# Substitutions in a nanobody designed against ribonuclease VapC

The target was the bacterial ribonuclease VapC: MIVLDTNIVSEVMRPQPSASVLAWLNQQINHHLFITSVSIAEIGYGLRVLADGQRRKLLQSRFEQFIAQGFEYRILSFDNASARVYADIMGHRKEMGCPMSFPDAQIAAITRTHNSKLATRNIKDFQFCGLDLTNPFG

The starting nanobody, numbered sequentially along its chain, was: QVQLVESGGGLVRPGGSLRLSCAASGSTSGILLMGWYRQAPGKQRELVARINVLGETYYADSVKGRFTISRDNAKNAVYLQMNSLKPEDTAVYYCNAHTLARPGREYWGQGTQVTVSS

The two are predicted to dock like this:
């Protein structure tokens, strides 16, 4: 079970993703890939702030269809269980002098709650969270 | 599982045009990228064009301005319009898809021959 950070979802949606990311993705044939509702919010916001018009509406519609059809039951929420894990992560990171952004801490908490590996470009941002980390970029 | 079937290849004179089609079937809802690669005899397979889930495109420098990739969401199909064809474009053209709906996978069509000669 592997959770994709927002940066990985965004990368694989590009017209020419990193060759390393595509190779990594192809190697995950025995793992289900998950995203978080936090990443949906981040990408959705990025689309919402584009110039108003038919292009924005088209991109939003395609993104919604891709998420609904591509990830069906593989969207993980920031729920009551992950909220408690969030508090532990944020507390420990504060003690280490390495504070986290709220979205990153929520993603980390969701991932740890599900005993999952996190795929991220930003390994450094997720250190000391009790996570198994992999960087698809290499 | 995704199945990809190419069509539209053939013999054409230099300066001519062809339109390749790739129809996707099976578990198509999770398709992230679709694109075209080509392989000439004795050469490595090379990327020609890609289109992502948002409709954004990429082209290899060798075909930029001559080839256009497009998609038809209703038919789950991707097309490659090839104009101003050159003998150097002679190759087997392969449709390719990447998907996230199941563990990340790459799928290939069987290929369609394009021959550009006098």
């Amino acid at each position: 079970m592997i959770v994709l950070d927002t940066n990985i979802v965004s990368e694989v949606m590009r017209p020419q993703p990193s060759a390393s990311v595509l190779a990594w993705l192809n190697q995950q044939i025995n793992h289900h890939l998950f995203i978080t509702s936090v990443s949906i919010a981040e990408i959705g916001y990025g689309l919402r702030v584009l110039a108003d018009g038919q292009r924005r509406k088209l991109l939003q519609s395609r993104f919604e269809q891709f998420i609904a059809q591509g990830f069906e039951y593989r969207i993980l929420s920031f729920d009551n269980a992950s909220a408690r894990v969030y508090a532990d992560i944020m507390g420990h990171r504060k003690e280490m002098g390495c504070p986290m952004s709220f979205p990153d801490a929520q993603i980390a908490a969701i991932t740890r709650t599900h005993n999952s590996k996190l795929a991220t470009r930003n390994i450094k941002d997720f250190q000391f969270c009790g996570l198994d980390l992999t960087n698809p970029f290499g | 599982q995704v199945q990809l079937v190419e069509s539209g290849g053939g013999l054409v004179r230099p300066g001519g045009s062809l339109r390749l089609s790739c129809a996707a079937s099976g578990s198509t809802s999770g398709i992230l990228l679709m694109g075209w690669y080509r392989q000439a005899p004795g050469k490595q397979r090379e990327l020609v064009a890609r289109i992502n889930v948002l409709g954004e495109t990429y082209y290899a420098d060798s075909v930029k301005g001559r080839f256009t990739i497009s998609r038809d969401n209703a038919k789950n199909a991707v097309y490659l319009q090839m104009n101003s064809l050159k003998p150097e474009d002679t190759a087997v053209y392969y449709c390719n898809a990447h998907t996230l709906a199941r563990p990340g996978r790459e799928y290939w069509g069987q290929g369609t021959q394009v021959t550009v000669s006098s």

All structures and effects on binding were computed rather than measured.

## The CDR2 and CDR3 loops

The first mutant carried asparagine in place of Tyr58 (CDR2), which lay against target Pro15 and Gln16, and proline in place of Arg105 (CDR3), which grazed target Asn26 and Ile29. With both adopted, the target was predicted to be held more weakly. No reliable pose emerged, so lost aromatic packing and a stiffened CDR3 both remained possible causes.

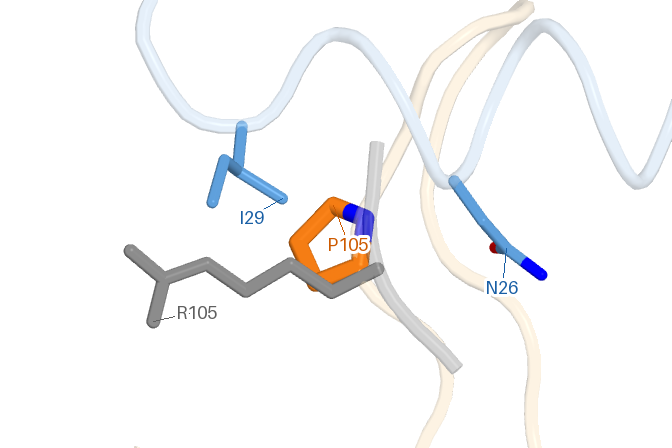
Proline in place of Arg105, overlaid on the earlier pose near target Asn26 and Ile29, with the old side chain gray, the new one orange and the target's residues blue. Throughout, dashed lines are the polar contacts of just the one model drawn; the text follows the consensus of the predictions, so the two can differ.

The next had tyrosine in place of His98, which touched target Leu22, and phenylalanine in place of Arg102, which had no stable partner. Modelled in complex, it was seemingly a stronger binder, and it became the best design so far. Tyr98 stayed on Leu22, while Phe102 settled against the target loop from Ile29 to His32, although binder Ser29 left target Gln69. Either new ring may have helped by burying more surface.

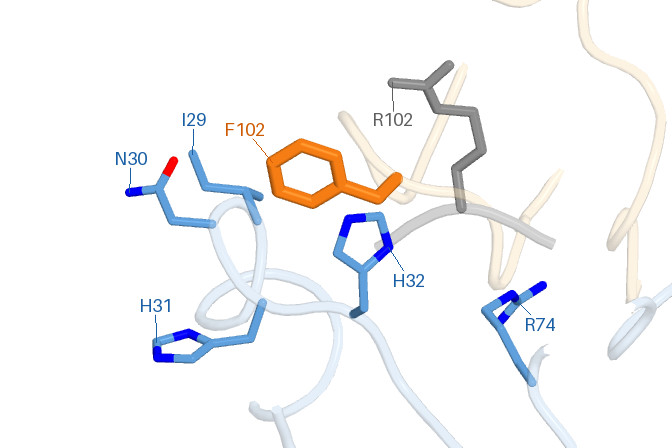
Phenylalanine in place of Arg102, with target Ile29, Asn30, His31 and His32.

In CDR2, valine was tried in place of Asn52, which hydrogen-bonded to the backbone of target Met13, and lysine in place of Leu54, which packed against target Met13, Arg62 and Phe63. Together they were a large setback for predicted binding, and no dependable complex was obtained. Valine's side chain cannot form that bond, and lysine may have been repelled by Arg62.

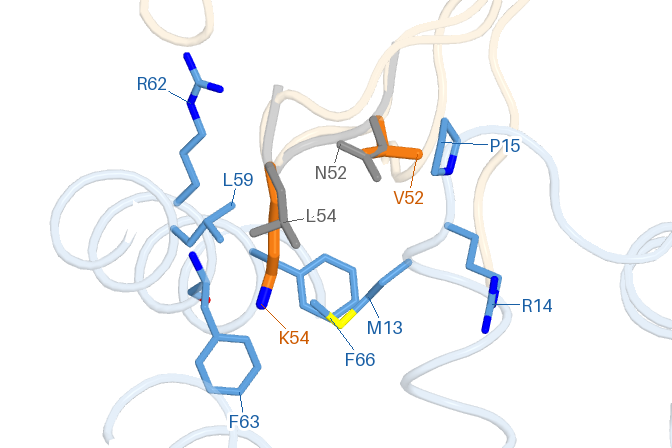
Valine in place of Asn52 and lysine in place of Leu54, overlaid on the earlier pose near target Met13, Pro15 and Arg62.

Leucine in place of Glu56, which rested on target Pro15, was combined with isoleucine in place of Leu100, which met target Leu25, Phe66 and Phe71. The models rated this a probably worse binder. Both new residues kept those partners, with Leu56 adding target Leu59 and Ile100 adding target Leu33. However, binder Arg105 lost its packing on target Leu25 and Asn26 and its hydrogen bond to the Gln28 backbone, which may have outweighed the gains.

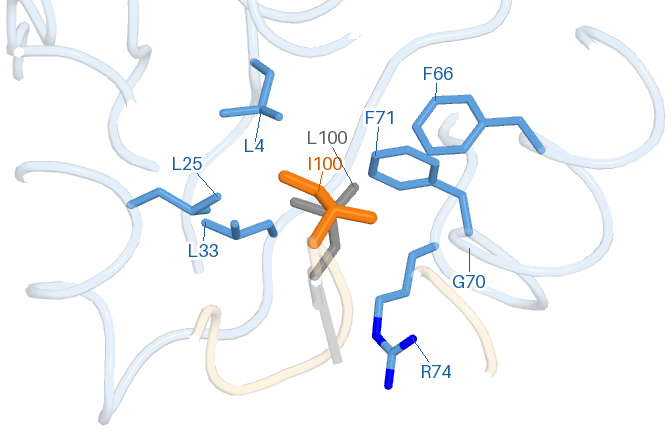
Isoleucine in place of Leu100, with target Leu25, Leu33, Phe66 and Phe71.

## CDR1 and the target's hydrophobic helical surface

The fifth mutant had serine in place of Leu32, which packed against target Val12 and Phe66, and lysine in place of Arg105. That arginine now lay along target Leu25, Asn26 and Leu33, hydrogen-bonding to the backbone at Gln28 and His31. The pair rendered the binder much less sticky in the prediction, leaving its placement uncertain. Serine probably left a hydrophobic surface uncovered, and lysine, despite its charge, lacks arginine's broad array of hydrogen-bond donors.

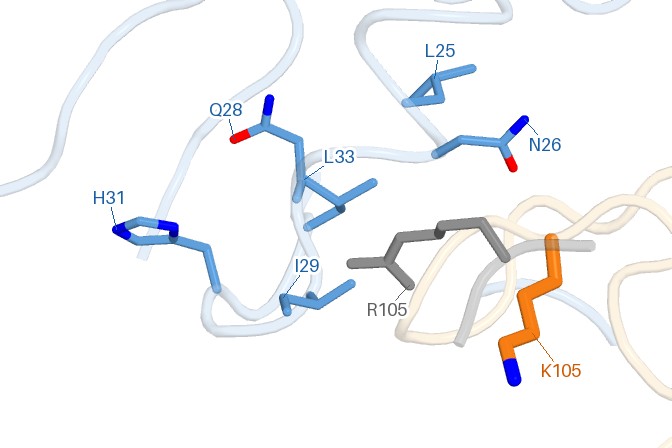
Lysine in place of Arg105, with target Leu25, Asn26, Gln28 and His31.

Phenylalanine in place of the same Leu32 was then paired with asparagine in place of Phe102, the ring on the target's Ile29–His32 loop. With these adopted, the target was expected to be held more tightly, and both were carried forward. Phe32 retained Val12 and Phe66 and extended to target Leu22 and Leu25, whereas Asn102 found no lasting partner in this model. Fuller coverage of the hydrophobic surface was the likelier explanation, though neither substitution was tested alone.

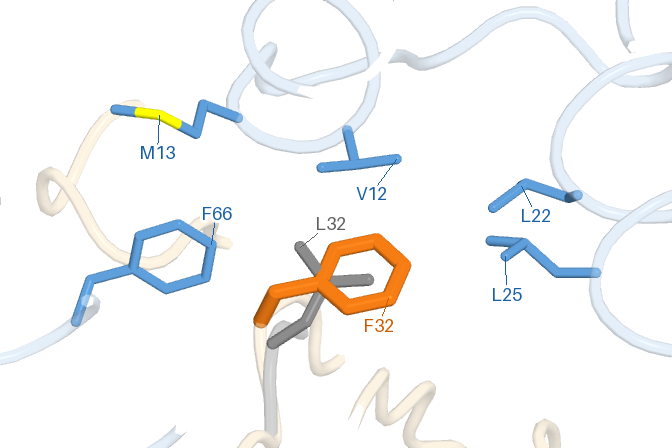
Phenylalanine in place of Leu32, with target Val12, Leu22, Leu25 and Phe66.

The following mutant had tryptophan in place of Phe32, which spanned those target residues, and again lysine in place of Arg105, with its bonds to the target backbone. As modelled, it appeared a far weaker binder than the best design so far, and it could not be positioned reliably. Tryptophan may have been too bulky, but the lysine alone might have accounted for the loss.

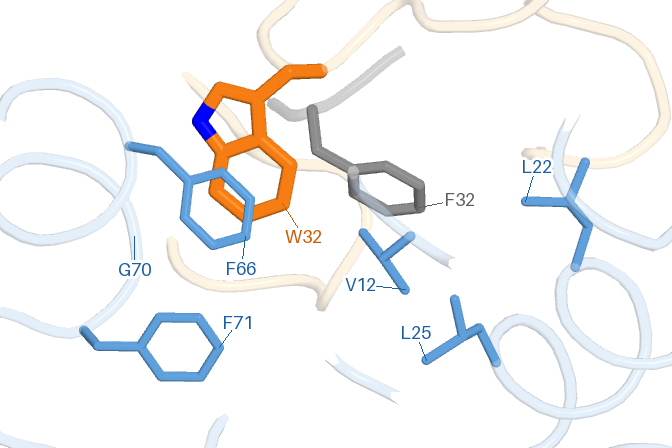
Tryptophan in place of Phe32, with target Val12, Leu22, Leu25 and Phe66.

## CDR3 around target Leu22

Phenylalanine in place of Tyr98, which packed against target Leu22, was introduced with aspartate in place of Arg105, still bonded to target Gln28 and His31. This was a severe setback for computed binding, with no credible pose. Short, negative aspartate cannot donate hydrogen bonds as arginine does, which made it a likelier cause than the missing tyrosine hydroxyl.

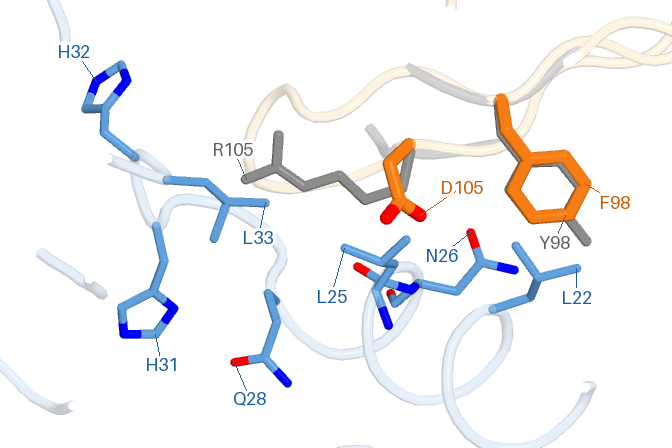
Phenylalanine in place of Tyr98 and aspartate in place of Arg105, overlaid on the earlier pose near target Leu22, Gln28 and His31.

Next, lysine in place of Tyr98, on target Leu22, accompanied tyrosine in place of Leu100, then touching target Phe66 and Phe71. The prediction was of a probably much worse binder, whose orientation remained unresolved. A charge beside Leu22 or a large ring crowding the phenylalanines could each have been responsible.

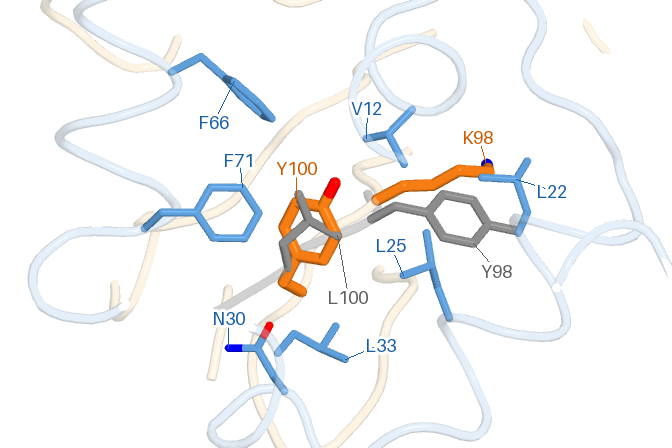
Lysine in place of Tyr98 and tyrosine in place of Leu100, with target Leu22, Phe66 and Phe71.

The tenth mutant had asparagine in place of both Tyr58, on target Pro15 and Gln16, and Tyr98, on target Leu22. This made the modelled binder far less sticky toward the target. Asn58 kept only Gln16, and Asn98 scarcely reached Leu22, suggesting that small amides covered these nonpolar side chains poorly.

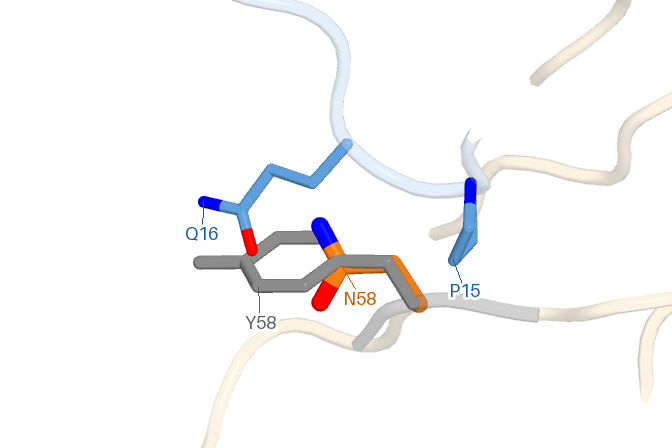
Asparagine in place of Tyr58, with target Pro15 and Gln16.

## CDR2 around target Met13 and Phe66

Phenylalanine in place of Val53, which at this stage touched only target Phe66, was tested alone. With it, the target was predicted to be held more tightly, and the mutant became the best design so far. Phe53 kept Phe66 and also reached target Met13 and Arg62. Binder Asn52 and Leu54 ceased packing on Met13, while binder Leu100 gained target Gly70. The ring probably filled space between the helices that valine had left open.

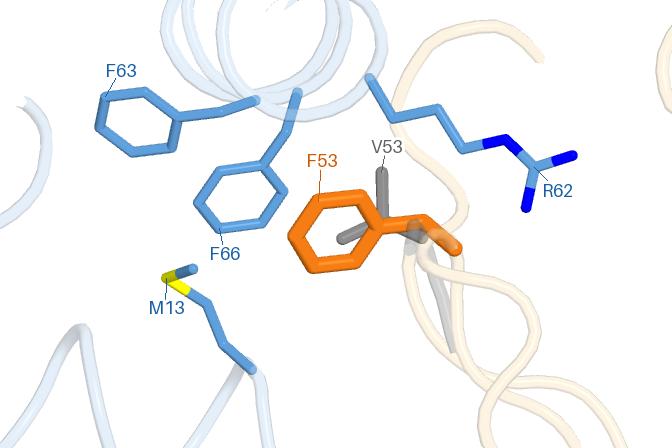
Phenylalanine in place of Val53, with target Met13, Arg62 and Phe66.

Arginine in place of that Phe53 was then combined with phenylalanine in place of Arg105, exchanging a ring on target Met13, Arg62 and Phe66 and a donor to the target backbone. The modelled mutant was seemingly a much weaker binder and lacked a trustworthy pose. Arg53 would have brought like charge beside Arg62, while Phe105 could form no side-chain hydrogen bonds.

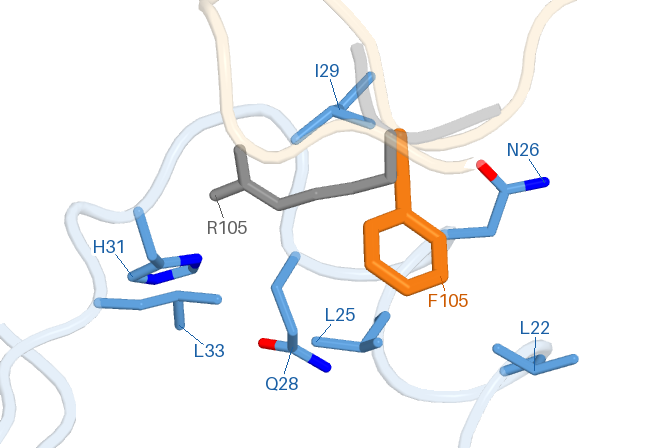
Phenylalanine in place of Arg105, overlaid on the earlier pose near target Leu25, Asn26, Gln28 and His31.

Another mutant restored two starting residues, with valine in place of Phe53, between target Met13, Arg62 and Phe66, and histidine in place of Tyr98, on target Leu22. These were a setback for predicted binding. His98 still met Leu22, but Val53 reached only Phe66, and binder Leu100 lost target Gly70. This agreed with the benefit of Phe53 alone and left the contribution of Tyr98 unsettled.

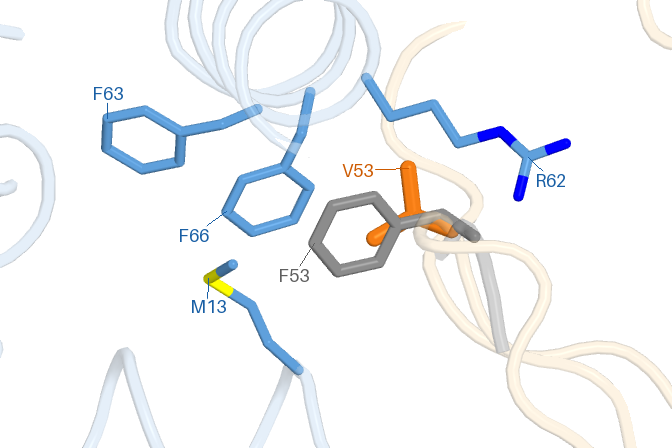
Valine in place of Phe53, with target Met13, Arg62 and Phe66.

Aspartate in place of Asn52 and threonine in place of Arg105 altered residues that hydrogen-bonded to the target backbone, the former at Met13 and the latter at Gln28 and His31. The result was computed to be a probably far worse binder, with no well-defined complex. Aspartate lacks asparagine's donor group, and threonine was presumably too short to substitute for arginine.

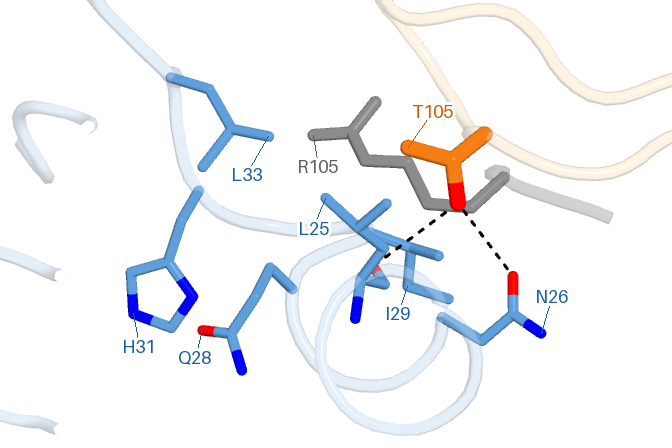
Threonine in place of Arg105, with target Asn26, Gln28 and His31.

Valine was also tried in place of both Ser29 (CDR1), which touched target Gln69, and Leu54, which now packed on target Leu59 and bonded through its backbone to Arg62. The pair left the binder much less sticky in the prediction. Val29 only brushed Gln69 and binder Leu100 lost target Gly70, yet Val54 kept both partners. These modest changes did not explain so large a loss.

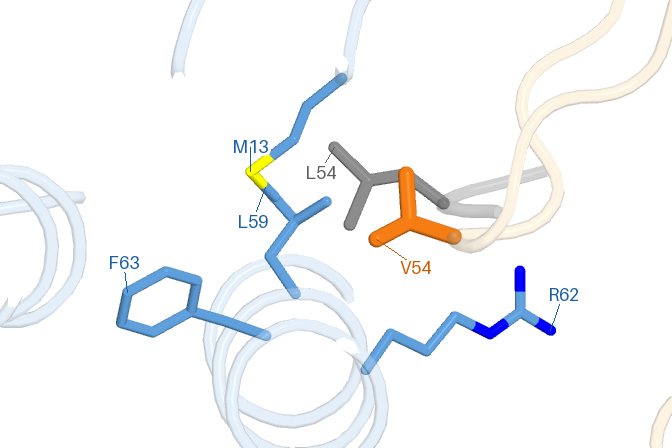
Valine in place of Leu54, with target Met13, Leu59, Arg62 and Phe63.

## The interface as a whole

The best design overall carried phenylalanine in place of both Leu32 and Val53, tyrosine in place of His98 and asparagine in place of Arg102. It was predicted to bind far better than the starting nanobody, although its interface was modelled with only moderate confidence.

Its sequence was: QVQLVESGGGLVRPGGSLRLSCAASGSTSGIFLMGWYRQAPGKQRELVARINFLGETYYADSVKGRFTISRDNAKNAVYLQMNSLKPEDTAVYYCNAYTLANPGREYWGQGTQVTVSS

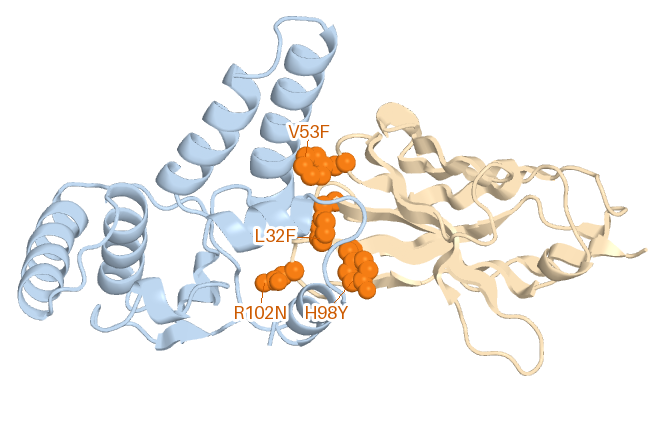
The final complex, with the target pale blue, the binder pale orange and the side chains that differ from the start as orange spheres.

The predictions favored close hydrophobic coverage of the target's helices. This meant phenylalanine at binder position 32, over target Val12, Leu22, Leu25 and Phe66, and at position 53, against Met13, Arg62 and Phe66, the only gain traced to a single substitution. They also favored tyrosine at 98 on target Leu22, leucine at 100 by Phe66 and Phe71, leucine at 54 by Leu59 and tyrosine at 58 by Gln16.

Around this core, the models favored hydrogen-bond donors to the target backbone, with binder Asn52 at Met13 and Arg105 at Gln28 and His31. Every mutant that replaced either fared worse, although each carried a second substitution. Position 102 did not need a ring, and its asparagine hydrogen-bonded to target His32 in the final model.

With the same caution about paired substitutions, the predictions argued against small polar residues at binder positions 32, 58 and 98, positive charge at 53, 54 and 98, and rings as bulky as tryptophan at 32 or tyrosine at 100.